# Side-chain changes in a nanobody against a Sessilibacter corallicola FHA domain-containing protein

The starting design is a 114-residue nanobody, modelled against an FHA domain-containing protein from Sessilibacter corallicola with all three CDR loops and part of its framework in contact.

Target: MTVPSVKENLSQWSLVANDSWIKGQRFQLAKGAQTIGRSTDATLTFPSKHLSRLHAEITVSEDFLFVTDLKSANGTFVNGKLINSAKIKPGDHIRFDQFSFVVEGPQNHA

Starting design: QVQLVESGGGLVQAGGSLRLSCAASGSISNAIQPGWYRQAPGKQRELVAAIYLGGNIIYADSVKGRFTLSRDNAKNTVYLQMNSLKPEDTAVYYCNVKKYGKYWGQGTQVTVSS

Computed backbone of the complex, before any changes:
């Protein structure tokens, strides 16, 4: 018996690693709120010393992506600017300390 | 509720191999980050290997080339093949699938003697 791949949680949003030992890798995002951090308690765990244990929360829907900094040690930056919370557009650059991504997402814009 | 059962740990000499299994009581086909984690005494739990949505796999630097993560969706099971084991790999190994939040297994002890 095979269990087919179920894609109901998938979104059209992805993070593409921009600089690190995983440069160029694409991480498709699930819908909903997801924490990013070094801690195994984060939803998205990346083994990078540059991430706080719980660094940021990403909230994903079909039409939007919000990023919120979770009082990280070294900050969350969108297009080079320190943020507390920001709405993200495709092509934006998100950096968690030194761990950075380019955002890919829905291409149909008003 | 989804329950996770880790198995396959044990005592092995350095250079040896073990295969860990993580059996889930329910479907894990849409898990966000199914993977294996470990915690040595006095240390924080760390990621060993995980499968991200879209299928790419990330390994910790300390295990690259020695460990292989895989899964069998028909059996709702995630595997970690551990080769060329070192004493530094000694830890309790945990499975987690991060579906509908965070789920932790009971852990399986791996002890690598020199």
């Amino acid at each position: 018996m095979t269990v087919p791949s179920v894609k109901e949680n998938l979104s059209q949003w992805s993070l593409v690693a921009n600089d690190s030992w995983i440069k160029g890798q694409r991480f498709q995002l699930a819908k909903g709120a997801q924490t990013i951090g070094r801690s195994t308690d984060a939803t998205l765990t990346f083994p990078s010393k540059h991430l706080s244990r719980l660094h940021a929360e990403i909230t994903v829907s079909e039409d939007f992506l919000f990023v919120t900094d979770l009082k990280s040690a070294n900050g969350t930056f969108v297009n080079g600017k320190l943020i507390n919370s920001a709405k993200i557009k495709p092509g934006d650059h998100i950096r968690f300390d030194q761990f950075s991504f380019v955002v890919e997402g829905p291409q149909n814009h008003a | 509720q989804v329950q996770l059962v880790e198995s396959g740990g044990g005592l092995v000499q350095a250079g040896g191999s073990l295969r860990l299994s993580c059996a889930a009581s329910g479907s894990i086909s849409n898990a966000i980050q199914p993977g294996w984690y470990r915690q040595a005494p006095g240390k924080q739990r760390e990621l060993v290997a995980a499968i991200y949505l879209g299928g790419n796999i990330i390994y910790a630097d300390s295990v690259k080339g020695r460990f292989t993560l895989s899964r069998d969706n028909a059996k709702n099971t995630v595997y970690l093949q551990m080769n060329s084991l070192k004493p530094e790999d000694t830890a309790v190994y945990y499975c987690n699938v991060k579906k509908y939040g965070k789920y932790w297994g009971q852990g399986t002890q791996v002890t690598v003697s020199s």

Numbering is sequential along each chain, not by antibody convention. Binder CDR2 lies against target strand residues including Phe27, Gln28 and Phe46. CDR1 reaches target Thr43 to Thr45, while CDR3 and the framework meet the loop around target Thr40. All structures and outcomes are computed rather than measured, and real binding may differ.

## Trial 1: S29E and L53Y

When S29E and L53Y are applied, binding is predicted to weaken. Binder Leu53 touches target Leu10, Gln28, Leu29 and Ala30, whereas tyrosine keeps only the first two. Binder position 29 loses a marginal contact with target Val6, and the nanobody shifts. Either change could be responsible, and the starting design remains the template.

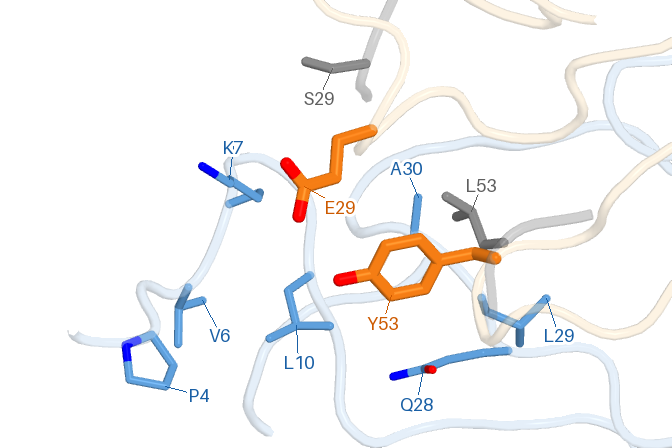
L53Y and S29E near target Val6, Leu10 and Gln28, with old side chains gray, new ones orange and target residues blue. Dashes in these pictures mark polar contacts in a single prediction; the text follows the consensus of the predictions, so the two can differ.

## Trial 2: G54N

Of the template and the G54N variant, the better predicted binder is the template, by far. Binder Gly54 only grazes target Gln28, and the variant cannot be placed reliably, so contacts offer no explanation.

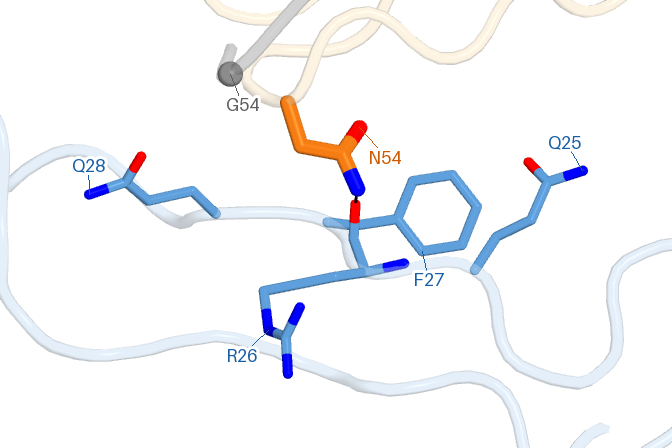
G54N beside target Gln25 to Gln28.

## Trial 3: P34A and N56S

Carrying P34A and N56S, the modelled complex appears more stable than the template. Binder Ser56 trades asparagine's hydrogen bond to target Gln25 for one to the Arg26 backbone, still touching Phe27. Binder position 34 makes no lasting contact either way.

The nanobody shifts: its Leu53 gains a backbone-to-backbone hydrogen bond with target Gln28, while its Arg45 loses a salt bridge to target Asp41. Closer pairing with the target strand may explain the gain, though neither change is isolated. Both enter the template.

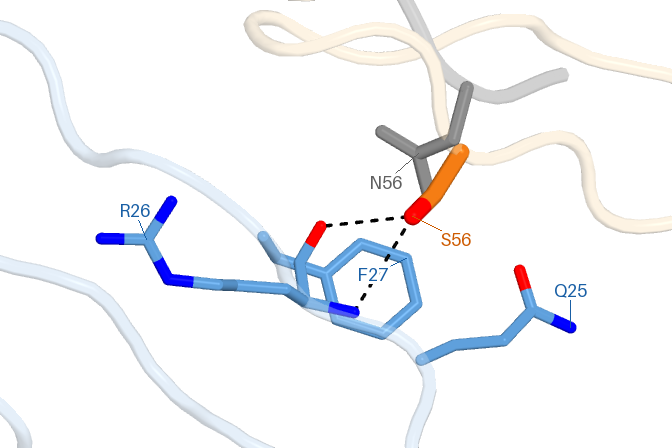
N56S beside target Gln25, Arg26 and Phe27.

## Trial 4: Y52S

In the Y52S variant, predicted recognition of the target is far poorer than in the template. Binder Tyr52 rests against target Phe27, Leu44 and Phe46 and hydrogen-bonds to the Thr45 backbone. Serine reaches only Phe27, probably leaving this hydrophobic patch underfilled, and binder Leu53 loses its backbone bond.

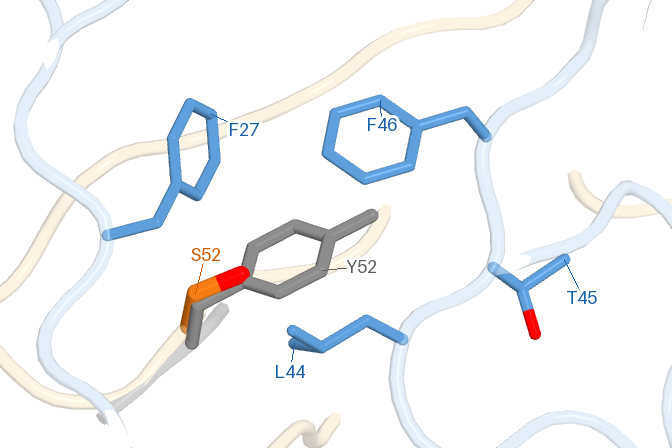
Y52S with target Phe27 and Leu44 to Phe46.

## Trial 5: L53A and S56N

The variant with L53A and S56N, modelled on the target, is seemingly a weaker binder. Binder Ala53 keeps target Leu10 but loses Gln28 to Ala30, including the backbone bond. Binder Asn56 returns to target Gln25, leaving Arg26 and Phe27. Both losses plausibly loosen the hold on the strand.

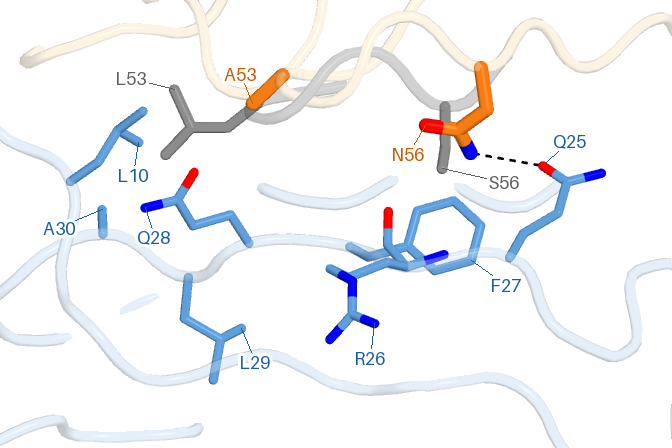
L53A and S56N with target Leu10 and Gln25 to Ala30.

## Trial 6: Y52M

The Y52M mutant is expected to bind less avidly than the template. Methionine retains target Phe27 and Phe46 but loses Leu44 and the Thr45 backbone bond. A flexible chain may cover this patch less fully than a ring.

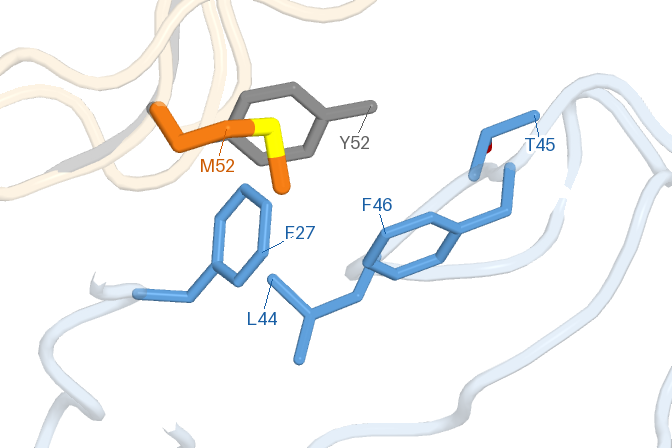
Y52M with target Phe27 and Leu44 to Phe46.

## Trial 7: S56H

When S56H is applied, binding is predicted to weaken sharply. Binder Ser56 bonds to the target Arg26 backbone beside Phe27, where a histidine ring may be too bulky. The variant has no dependable modelled position to confirm this.

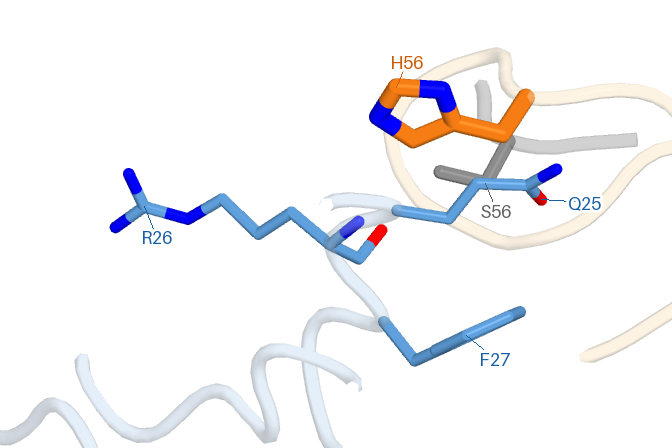
S56H beside target Gln25, Arg26 and Phe27.

## Trial 8: G54S and K98H

Between the template and the variant with G54S and K98H, prediction strongly favors the template. Binder Gly54 scarcely meets the target, but Lys98 hydrogen-bonds to target Thr45 and the backbones of Thr40 and Ala42. Shorter histidine may not span these partners, although the variant's placement is uncertain and G54S could also contribute.

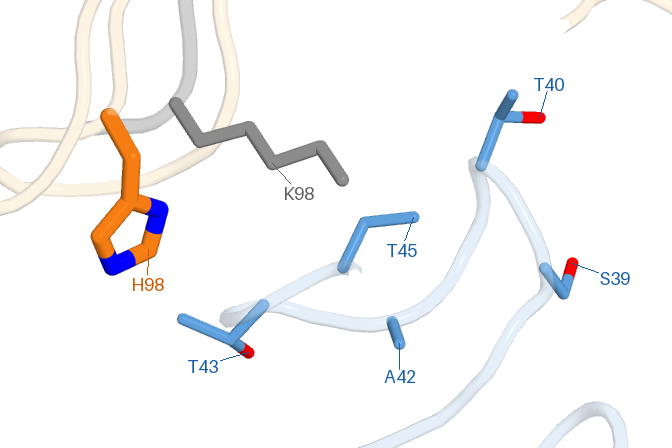
K98H with target Thr40, Ala42, Thr43 and Thr45.

## Trial 9: S56D

Carrying S56D, the computed complex appears much less stable than the template. Aspartate keeps serine's bond to the target Arg26 backbone and adds one to Gln25, but loses Phe27. The cost of partly burying a charge may outweigh the added bond.

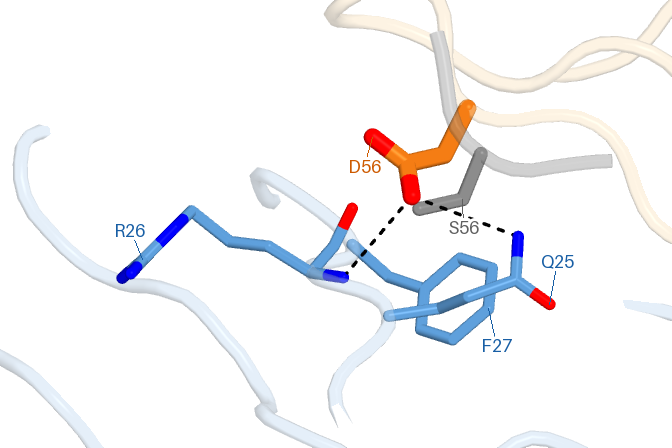
S56D beside target Gln25, Arg26 and Phe27.

## Trial 10: Y52L

In the Y52L variant, modelled recognition is far poorer than in the template. Like methionine, leucine touches target Phe27 and Phe46 but gives up Leu44 and the Thr45 bond. Hydrophobicity alone seems insufficient here.

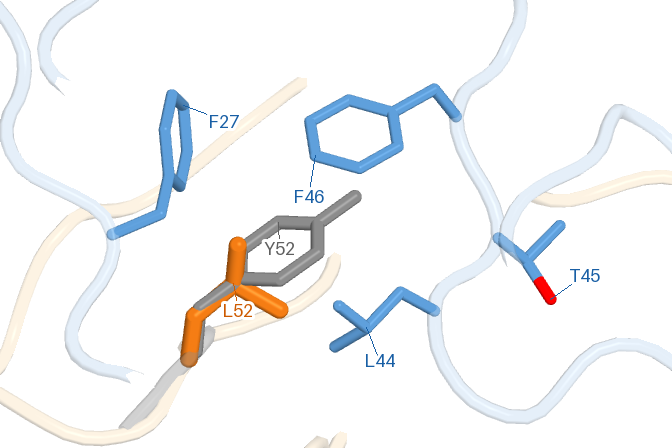
Y52L with target Phe27 and Leu44 to Phe46.

## Trial 11: S56N and Y100P

Modelled in the complex, the variant with S56N and Y100P seems about equal to the template, which is retained. Binder Asn56 bonds to target Gln25 instead of Arg26 and keeps Phe27. Binder Pro100 exchanges tyrosine's contact with target Pro4 for glancing ones with Ala33 and Thr43. The changes may each be neutral or may cancel.

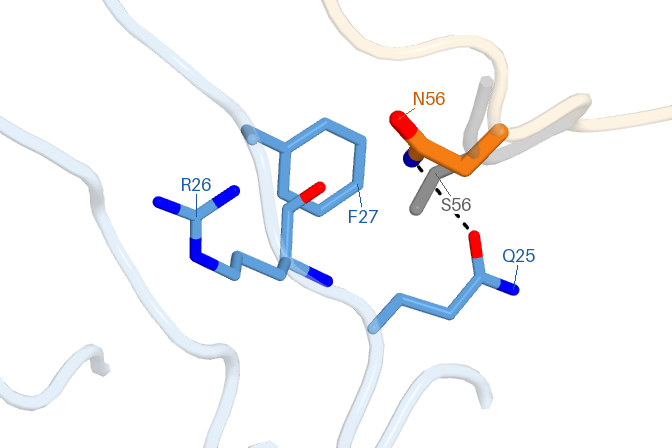
S56N beside target Gln25, Arg26 and Phe27.

## Trial 12: Y52F

The Y52F mutant is predicted to bind more avidly than the template. Phenylalanine gives up the hydrogen bond to target Thr45 yet keeps Phe27, Leu44 and Phe46. Serine, methionine and leucine all miss Leu44, suggesting that the ring's coverage matters and the hydroxyl is dispensable. Y52F joins the template.

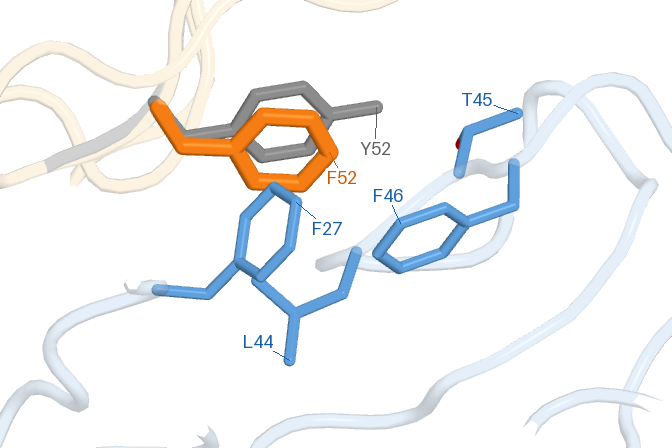
Y52F with target Phe27 and Leu44 to Phe46.

## Trial 13: G54N

When G54N is applied to this template, binding is expected to strengthen. Where glycine only brushes target Gln28, asparagine lies against it and hydrogen-bonds to the Arg26 and Gln28 backbones. The change is carried forward. Its opposite outcome in trial 2 suggests that it depends on one or more of P34A, N56S and Y52F, perhaps through the positioning of CDR2.

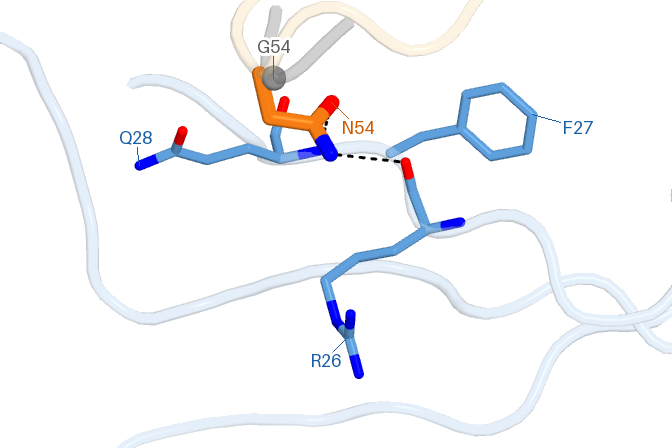
G54N beside target Arg26, Phe27 and Gln28.

## Trial 14: Y100R and K102N

Of the template and the variant with Y100R and K102N, neither is clearly the better predicted binder, so the template stays. Binder position 100 makes no persistent contact in either. Binder Asn102 replaces lysine's contacts with target Asp41 and Ala42 with a Thr40 backbone bond, possibly an even exchange.

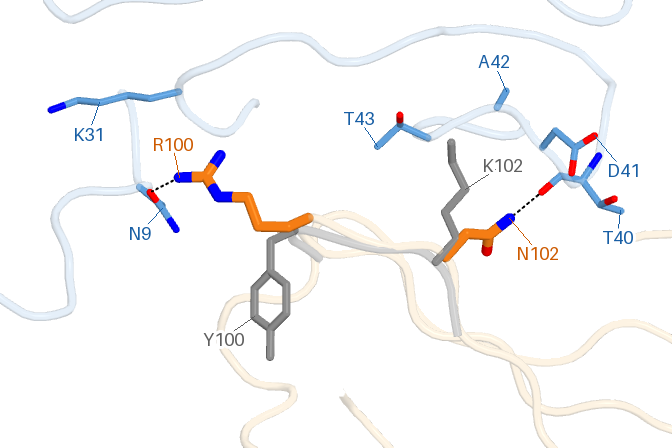
K102N and Y100R with target residues including Thr40 to Thr43.

## Trial 15: I32P

Carrying I32P, the modelled complex appears about as stable as the template. Binder Ile32 touches target Ala30, Gln34, Thr43 and Leu44, while proline keeps only Thr43. New contacts may compensate, as binder Gln33 meets target Leu44 and binder Lys64 bonds to the target Trp21 backbone. The change is not kept.

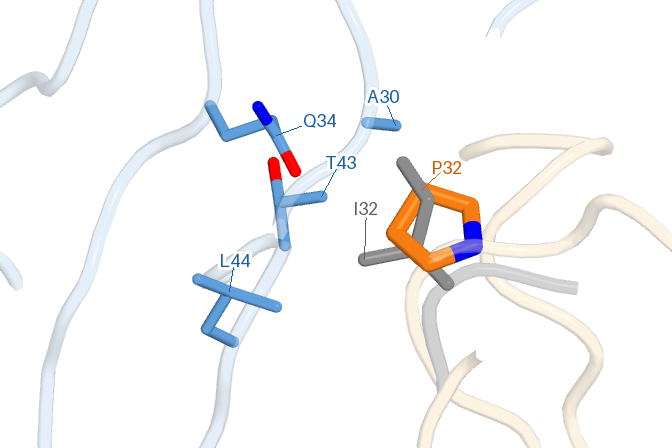
I32P with target Ala30, Gln34, Thr43 and Leu44.

## Trial 16: I57Y

In the I57Y variant, predicted recognition is much poorer than in the template. Binder position 57 goes from skimming target Gln25 to bonding with it through its own backbone, while binder Ile32 loses target Gln34. These small differences do not explain so large a drop.

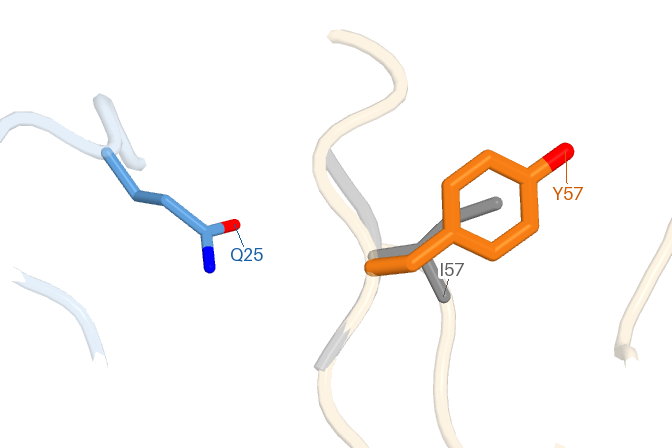
I57Y beside target Gln25.

## Trial 17: I32N

The I32N variant, modelled with the target, is seemingly a weaker binder. Asparagine hydrogen-bonds to target Gln34 and keeps Thr43, but loses Ala30 and Leu44. Nonpolar contact is apparently surrendered without the compensation seen with proline.

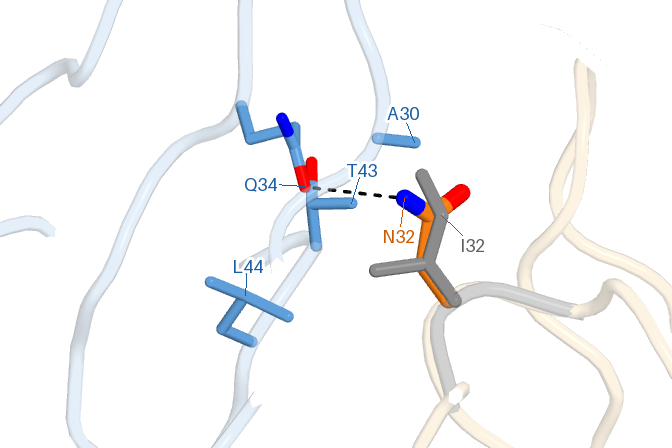
I32N with target Ala30, Gln34, Thr43 and Leu44.

## Trial 18: N54E

The N54E mutant is expected to bind far less avidly than the template. Glutamate forms a salt bridge with target Arg26 and still touches Gln28, but loses asparagine's bonds to their backbones. Those bonds seem more valuable than the charge pair.

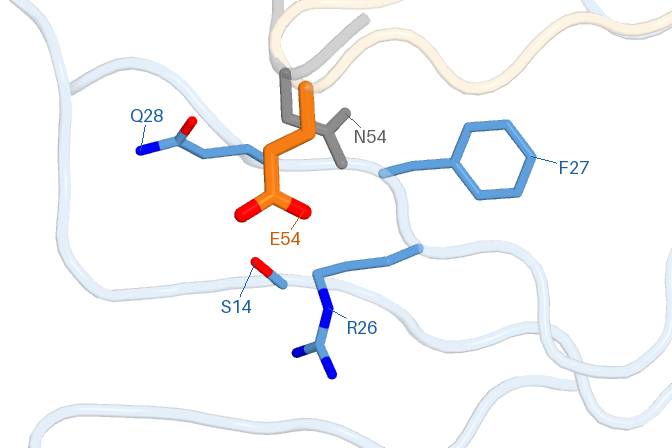
N54E with target Ser14 and Arg26 to Gln28.

## Trial 19: S56D

When S56D is applied to the current template, predicted binding weakens greatly. Serine's contacts with target Arg26 and Phe27 give way to a complex with no trustworthy arrangement. Together with trial 9, this suggests that aspartate suits the site poorly in both backgrounds.

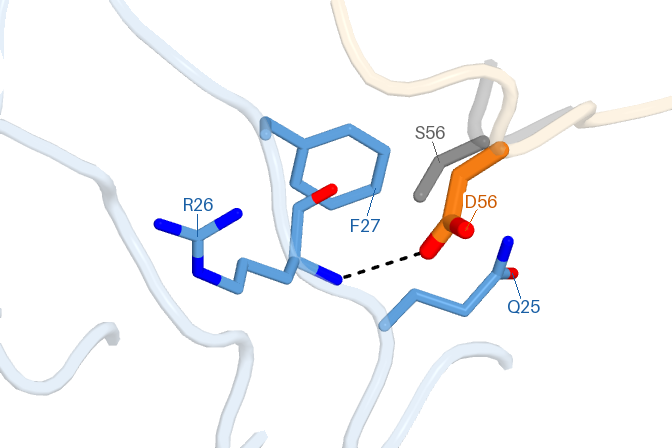
S56D beside target Gln25, Arg26 and Phe27.

## The design with P34A, Y52F, G54N and N56S

The best design overall comes from trial 13 and is predicted to bind far better than the start, with a confidently modelled interface.

Final design: QVQLVESGGGLVQAGGSLRLSCAASGSISNAIQAGWYRQAPGKQRELVAAIFLNGSIIYADSVKGRFTLSRDNAKNTVYLQMNSLKPEDTAVYYCNVKKYGKYWGQGTQVTVSS

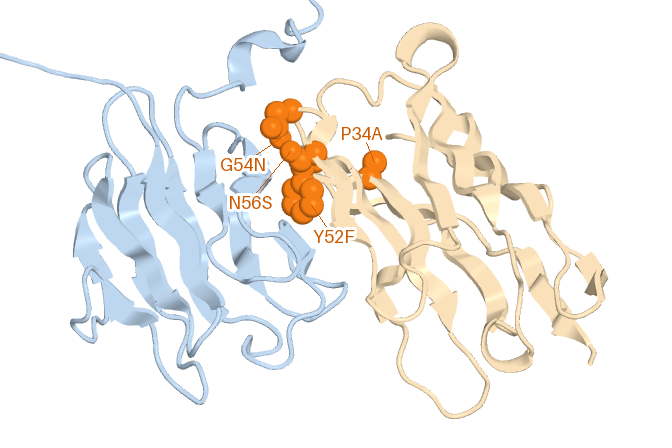
The final complex, with the target pale blue, the binder pale orange and side chains differing from the start as orange spheres.

The predictions favor a binder whose CDR2 covers the target's hydrophobic patch and hydrogen-bonds to the adjacent strand backbone. Binder position 52 does best with phenylalanine against target Phe27, Leu44 and Phe46. Small, neutral, polar side chains suit the strand: binder Ser56, adopted together with Ala34, and Asn54, which helps only in the later background. Binder Leu53 and Ile32 supply nonpolar contact, though proline is tolerated at 32, and Lys98 bonds to the loop around target Thr40. Binder positions 100 and 102 appear more permissive, on the evidence of paired changes.

The predictions disfavor nonaromatic replacements at binder position 52, acidic residues at 54 or 56, histidine at 56, tyrosine at 57 and asparagine at 32, even where these add a hydrogen bond or salt bridge.